# Two Helices on a Peptidase Surface: A Minibinder Case Study

The target is a C39 family peptidase from Caldilineaceae, a member of a family of cysteine proteases. The sequence shown may be only one domain of it.

Target sequence: MQRAVTLRRAHPPAKRSKTMSRLSRVRYEAQLEDGYCLPACARMVLAALDVPLSQQAIALRLQTSDAGTPFSRLRRLADANLNVDVQAGGTIEQISTAIAADIPVIAAVDATWLPHAQIESPHAVVVVNLSASQISILDPAAGNEVIDVPLDAWLAAWIEMDCIYAVITR

The binder is a 64-residue minibinder, and its two helices do most of the work at the interface.

Starting design: EKEREKEKEKEERKREIKELQKLLVKLRRARPRSGSPGAKKVLRALIEAVIEAIIIVFKRLLAL

Modelled complex:
Amino acid sequence: MQRAVTLRRAHPPAKRSKTMSRLSRVRYEAQLEDGYCLPACARMVLAALDVPLSQQAIALRLQTSDAGTPFSRLRRLADANLNVDVQAGGTIEQISTAIAADIPVIAAVDATWLPHAQIESPHAVVVVNLSASQISILDPAAGNEVIDVPLDAWLAAWIEMDCIYAVITR
Amino acid sequence: EKEREKEKEKEERKREIKELQKLLVKLRRARPRSGSPGAKKVLRALIEAVIEAIIIVFKRLLAL
């Protein structure tokens, strides 16, 4: 049946509705290689804004090396159509406010404090939800599913990186 | 008036979280005295208590 084949084989990935929330449009993307956690996080939040930059294009703009990327270089992604706000000394209340406003949050963490992580270096993750007990992240080094991190582990991991976070908006 | 009282309470909880997170950063950067395992345990316990306090205040904020 040609329609069944079209639905099964030729159908592109399900298109996201532009009326869907930005948070629901954030899709996991694994980092392309070691040192790419920040370009991968930026890619995930930019794709939900319909900004079609690949991890490689982002890495070039940020001058990503095999040692990674300084977090504040996310500011280089700003232009006439994108606001990039990088803050140190953030609070879990500020993350909560961003999530309530439908804005994913990129954060720098010391992964040694995250129960699921097997790396010890400074790392970047995308926050997609926050409750009274846990924070939900996309970890570009850990696989393709949302990971719920207890808030105590989160705070321990995040303070090691001076509670730095970033939001990108149009 | 009742909405103004809630907003004042929310701002106080936000301020408390910010001050507790500042304290947490200071405690994480503190160095225990060399060769003092008891001091390291006390510092760890303080860090855990501040983290718990932050979470308690955050729960109160979300309930407002």

Helix 1 of the binder runs past the target's G90–T91 loop. K14 pairs with E93, K18 and Q21 rest on T91, and Q21 also hydrogen-bonds to the backbone of G90 and I92. Further along, L24, V25 and R28 cover I159, while R28 and R29 form salt bridges with E160 and D162. Helix 2 lays I51, I54 and I55 over the target's L151, D152 and L155. F58 sits among I92, S96, L130 and L151, K59 and L62 rest on A132, and L61 lies against E93.

The structures and the effects on binding described here all come from a structure prediction model; none has been measured in a laboratory. Each mutant is compared with the template, the best design so far.

## The F58 pocket and the G90–I92 loop

When F58K is introduced, the complex with the target is predicted to be far weaker. In the template, F58 fills a mostly greasy pocket formed by I92, S96, L130 and L151. The model finds no reliable placement for the mutant, so K58 has no contacts to read. A likely reason is that a charged side chain is costly to bury among such residues. The template keeps F58.

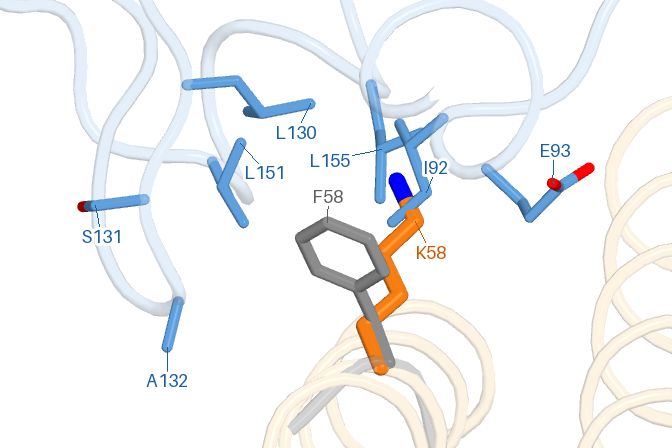
F58K, laid onto the earlier design's pose, near the target's I92, L130 and L151, with the old side chain in gray, the new one in orange and the target's residues in blue. Only one of the repeated predictions is pictured each time, with dashes for its possible hydrogen bonds; the description keeps to bonds found in a majority of the models.

The F58Y mutant is predicted to engage the target much less strongly than the template does. Tyrosine keeps the aromatic ring and adds a hydroxyl, yet again no trustworthy pose emerges. The added polar group may fit poorly in the space that F58 fills, though without a pose this stays a guess. F58 stays.

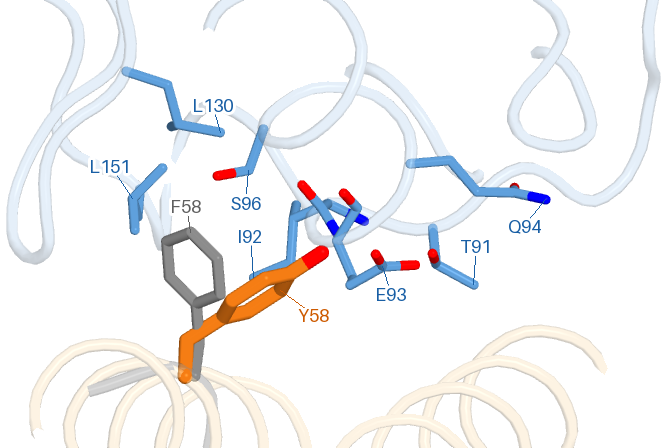
F58Y, laid onto the earlier design's pose, near the target's I92, S96, L130 and L151.

For Q21L, predicted binding relative to the template deteriorates sharply. The template's Q21 hydrogen-bonds to the backbone of G90 and I92 and lies against T91. Leucine is similar in size but cannot make those hydrogen bonds, which probably contributes to the loss. The mutant's placement is too uncertain to show more, and Q21 is retained.

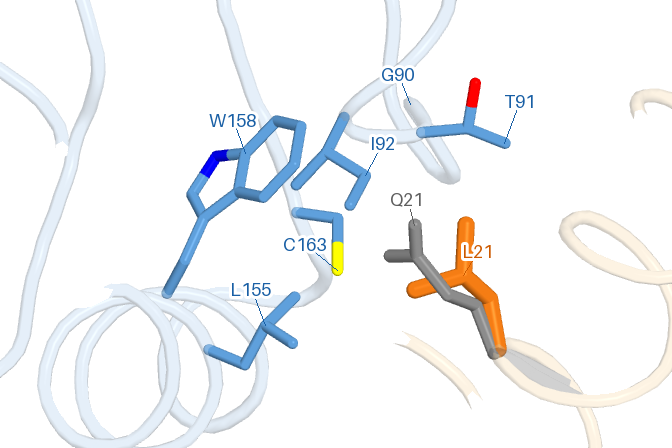
Q21L, laid onto the earlier design's pose, near the target's G90, T91 and I92.

## The I159 surface and the A132 edge

When L24M/R28I is introduced, the complex with the target is predicted to be no different. M24 still covers I159, as L24 did. I28 keeps the contact with I159 and touches E160, but gives up the salt bridge that R28 made there. Retained hydrophobic contact may offset the lost charge pair, though the two mutations are not separated. Neither is carried forward.

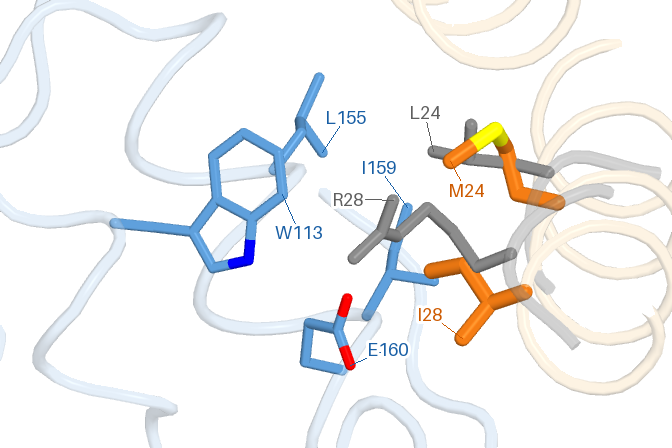
L24M/R28I beside the target's L155, I159 and E160.

The L62M mutant is predicted to engage the target as strongly as the template does. L62 rests on A132 near the end of helix 2, and M62 does the same. Both side chains are flexible and hydrophobic, so the exchange plausibly costs little. The template is unchanged.

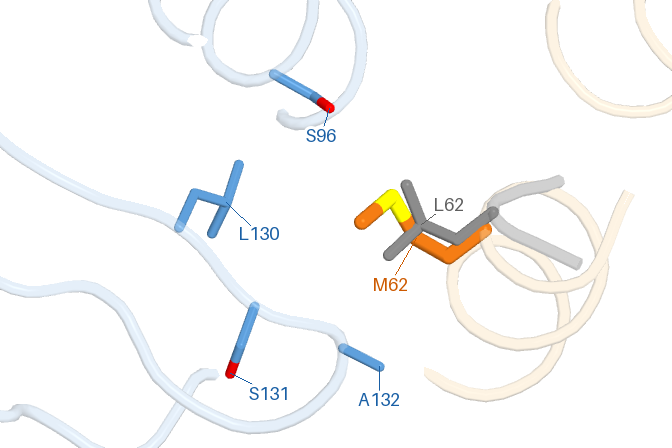
L62M beside the target's L130, S131 and A132.

For L61R/L62F, predicted binding relative to the template deteriorates sharply. L61 lies against E93; R61 instead forms a salt bridge with E93 and a hydrogen bond to S96. F62 covers S131 as well as A132. R13 gains a salt bridge with E93 while K14 loses its own. These contacts look favorable on paper and do not explain the drop, nor can it be assigned to either mutation. Both are dropped.

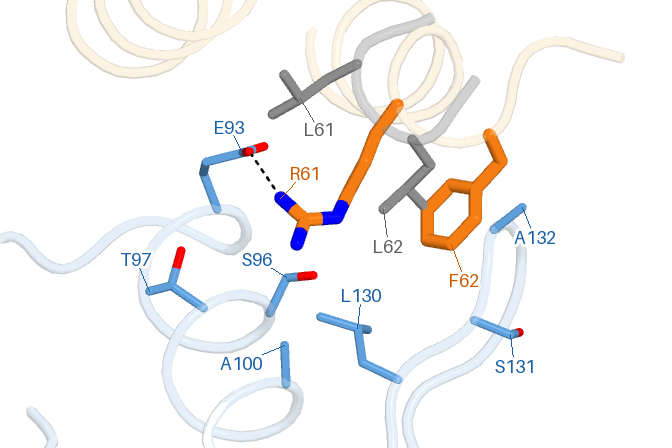
L61R/L62F around the target's E93, S96, S131 and A132.

## Along helix 1

When I17S is introduced, the complex with the target is predicted to be weaker. I17 only grazes T91, I92 and E93, and S17 keeps just a light touch on T91. Nearby, K14 loses its salt bridge with E93, and Q21 its hydrogen bond to the backbone of I92. Serine is smaller and more polar, so it probably shields this stretch less well. I17 remains.

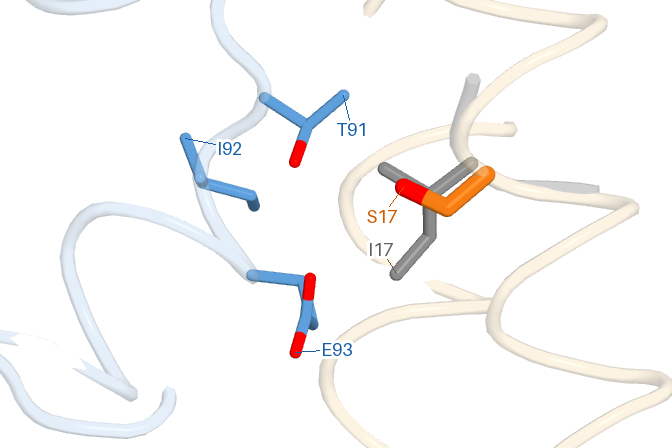
I17S near the target's T91, I92 and E93.

The L24Y/R28Y mutant is predicted to engage the target less strongly than the template does. Y24 leaves I159 for L155. Y28 reaches W113, A156 and I159 and hydrogen-bonds to E160, replacing the salt bridge of R28. Meanwhile I51 and I54 on helix 2 lose their contact with L155. The bulky rings may be crowding helix 2 away from that residue, but the pair cannot be untangled. The template keeps L24 and R28.

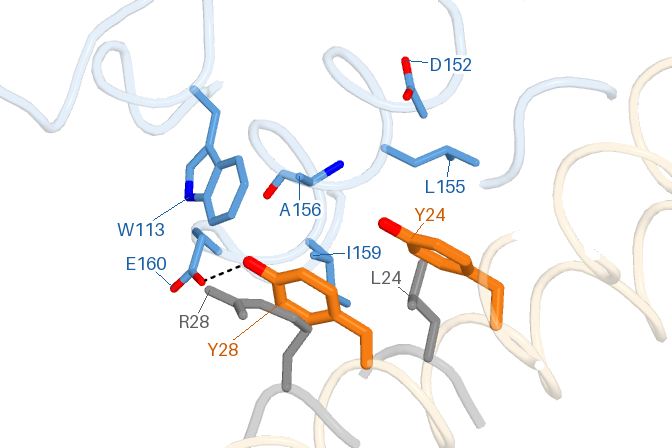
L24Y/R28Y among the target's W113, L155, I159 and E160.

For Q21Y, predicted binding relative to the template deteriorates sharply. Q21 again gives up its place at T91 and its hydrogen bonds to the backbone of G90 and I92, and the model offers no dependable pose in return. Tyrosine can hydrogen-bond too, but it is much larger, and its bulk may not suit this loop. Q21 is kept.

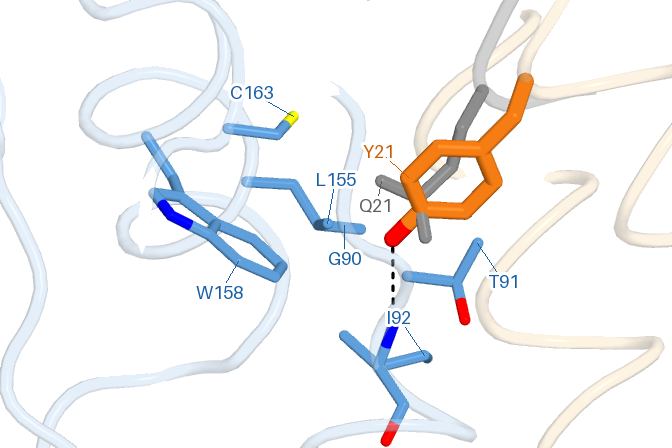
Q21Y near the target's G90, T91 and I92.

When R29A is introduced, the complex with the target is predicted to be no different. R29 forms a salt bridge with D162, whereas A29 has no lasting contact with the target. The charge pair therefore seems to add little, perhaps because such pairs are often exposed to water. R29 nevertheless stays in the template.

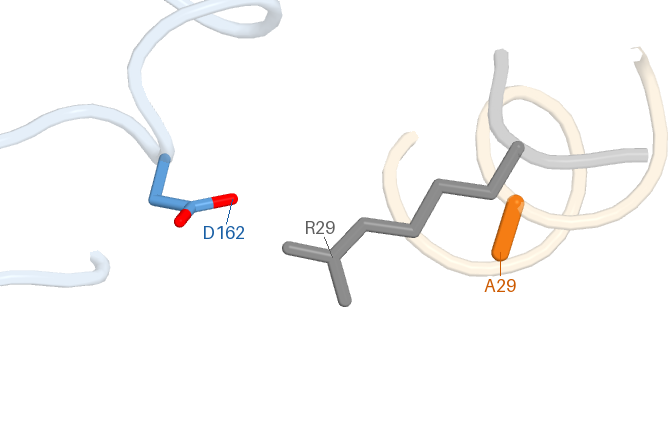
R29A near the target's D162.

## The A132 edge and the charged flanks of helix 1

The L62I mutant is predicted to engage the target as strongly as the template does. I62 rests on A132 just as L62 does. A small alanine surface probably asks little more than a hydrophobic neighbor. L62 is left in place.

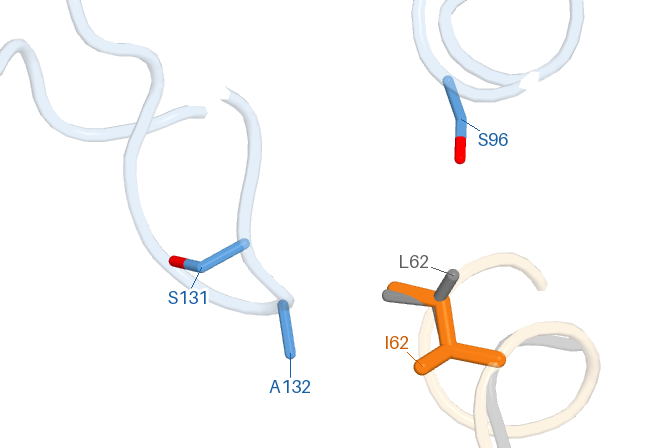
L62I near the target's S96, S131 and A132.

For K14A/R28K, predicted binding relative to the template improves. A14 still touches E93 but loses the salt bridge that K14 made. K28 stays against I159 and E160, hydrogen-bonds to the backbone of both, and forms a salt bridge with D162 in place of R28's with E160. The new contacts at K28 are a plausible source of the gain, but the mutations arrive together, so neither can be credited alone. Both are carried forward, and the template now contains K14A/R28K.

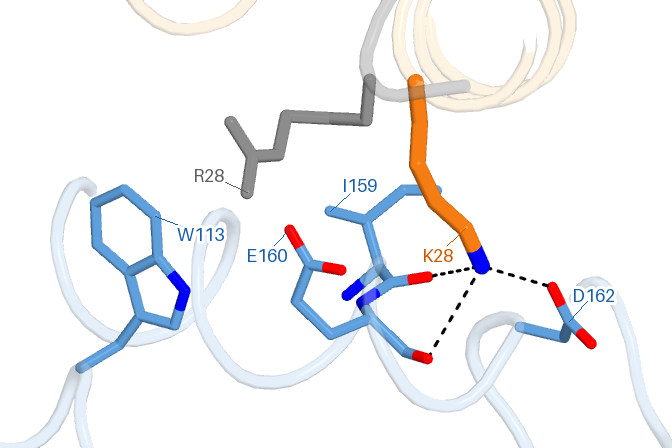
R28K, from the K14A/R28K mutant, near the target's I159, E160 and D162.

## The F58 pocket in the new template

When F58I is introduced, the complex with the target is predicted to be far weaker. In this template, F58 touches A132 as well as I92, S96, L130 and L151. The model cannot place the mutant with confidence. Isoleucine is hydrophobic but smaller and lacks a ring, so it may leave the pocket underfilled. F58 is retained.

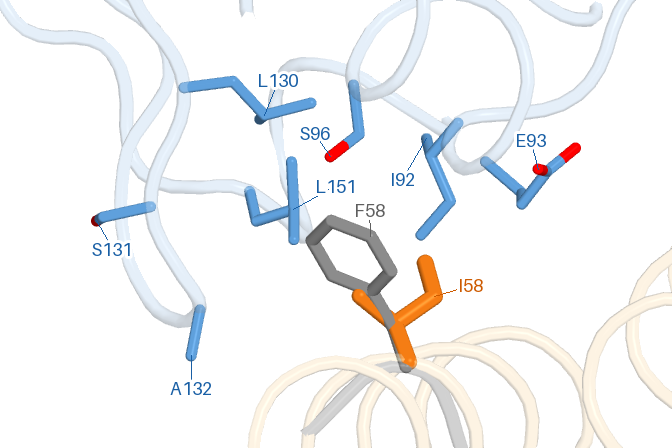
F58I, laid onto the earlier design's pose, near the target's I92, L130 and L151.

The F58L mutant is predicted to engage the target much less strongly than the template does. Here a contact can be read: L58 reaches only I92, losing S96, L130, A132 and L151. That fits the idea that a side chain smaller than phenylalanine cannot span the pocket. The template does not change.

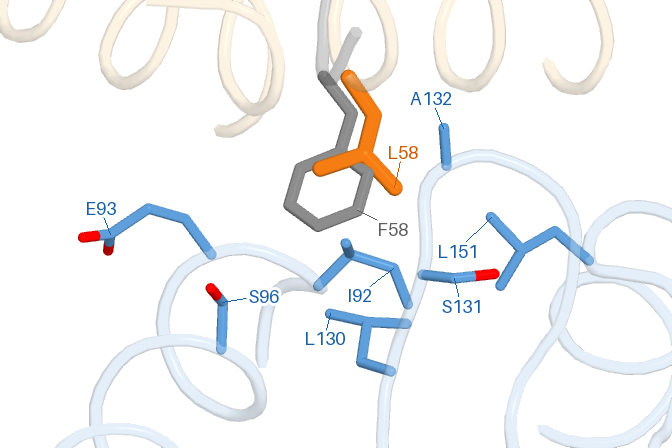
F58L near the target's I92, S96, L130 and L151.

## Helix 2 from the L155 ridge to E93

For V25F/I51M, predicted binding relative to the template persists unchanged. F25 loses V25's contact with I159. M51 moves from D152, L155 and A156 to W113, A156, I159 and E160 as the whole binder shifts. K10 gains a salt bridge with E93, while A14 loses E93 and K18 loses T91. Gains and losses may roughly cancel, but the separate effects are unknown. Neither mutation is kept.

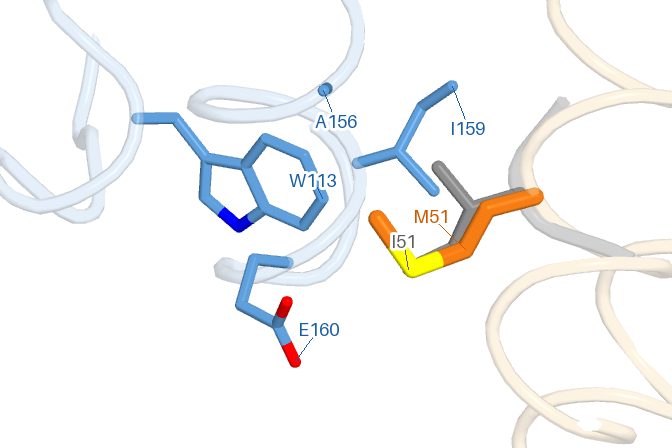
I51M, from the V25F/I51M mutant, near the target's W113, A156, I159 and E160, with the old binder laid onto the new pose.

When I54T is introduced, the complex with the target is predicted to be tighter. I54 touches I92 and L155; T54 keeps only L155, and V25 loses its contact with I159. Threonine is more polar than isoleucine, yet the listed contacts shrink, so they do not explain the gain. The mutation is carried forward, and the template now contains K14A/R28K/I54T.

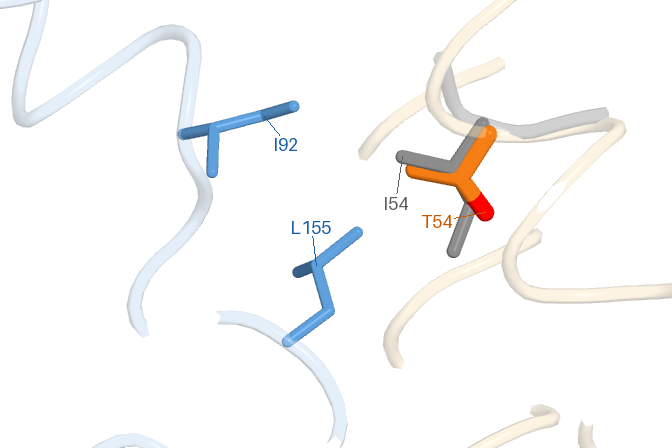
I54T near the target's I92 and L155.

The F58I mutant, now built on this template, is predicted to engage the target much less strongly than the template does. The binder shifts, and I58 meets L155 instead of I92, S96, L130 and L151. K59 gains a salt bridge with D152, but R29 loses its own with D162. Leaving the pocket is a likely cause of the loss. F58 stays.

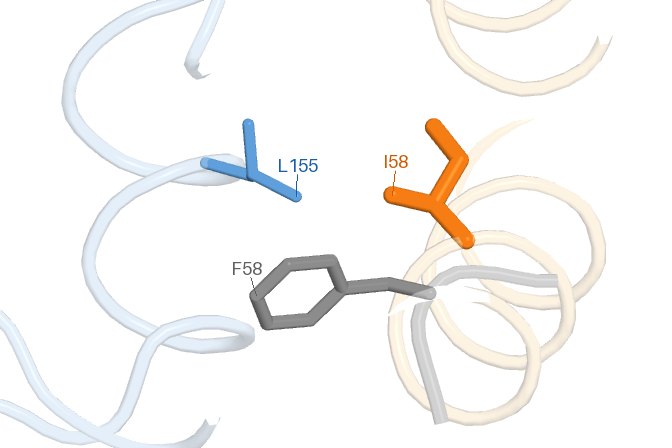
F58I near the target's L155, with the old binder laid onto the new pose.

For L61Y, predicted binding relative to the template persists unchanged. L61 rests against E93; Y61 does so too and adds a hydrogen bond to it. That extra bond brings no predicted benefit, possibly because E93 is equally well served by water. L61 is retained.

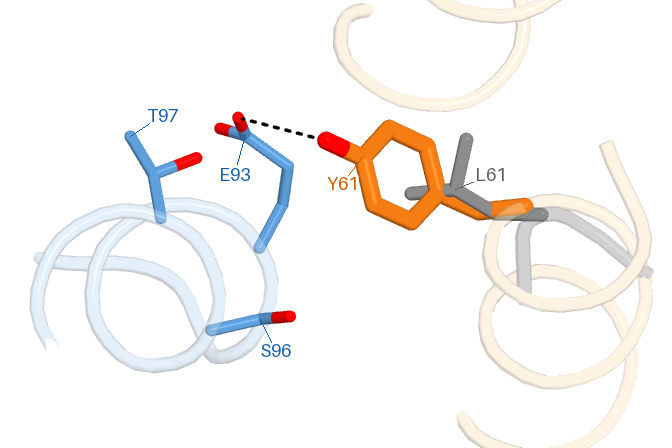
L61Y near the target's E93, S96 and T97.

## The finished complex

The best design is the starting sequence with K14A/R28K/I54T, and its predicted binding is far stronger than that of the start. F58 still fills its pocket, Q21 still holds the G90–I92 loop, and K28 lies against I159 and E160.

Final design: EKEREKEKEKEERAREIKELQKLLVKLKRARPRSGSPGAKKVLRALIEAVIEATIIVFKRLLAL

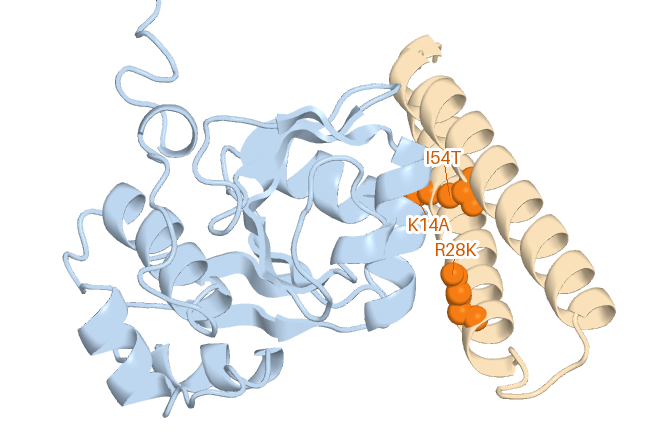
The whole final complex, with the target in pale blue, the binder in pale orange, and the side chains that differ from the start as orange spheres.

## What this target wants from a binder

The predictions favor phenylalanine at position 58 above all. The pocket formed by I92, S96, L130 and L151 calls for a large, purely hydrophobic aromatic side chain: lysine, tyrosine, isoleucine and leucine all fare far worse there.

Position 21 favors glutamine, which can hydrogen-bond to the loop backbone at G90 and I92; both leucine and tyrosine are predicted to lose heavily. Position 17 favors isoleucine over serine, even though its contacts are light.

Near I159, E160 and D162, lysine at position 28 appears in an improved design, but only alongside K14A, so its own share is unknown. Tyrosines at 24 and 28 together are best avoided. Position 54 favors threonine over isoleucine, for reasons the contacts do not reveal.

Other positions are forgiving. Leucine, methionine and isoleucine are predicted to serve equally well at 62, tyrosine matches leucine at 61, and the salt bridge from R29 appears dispensable. The L61R/L62F pair is one to avoid, though which half does the harm is unresolved. The broader lesson is that an added contact, even a charged one, does not guarantee a better predicted complex, whereas disturbing F58 or Q21 is consistently costly in these predictions.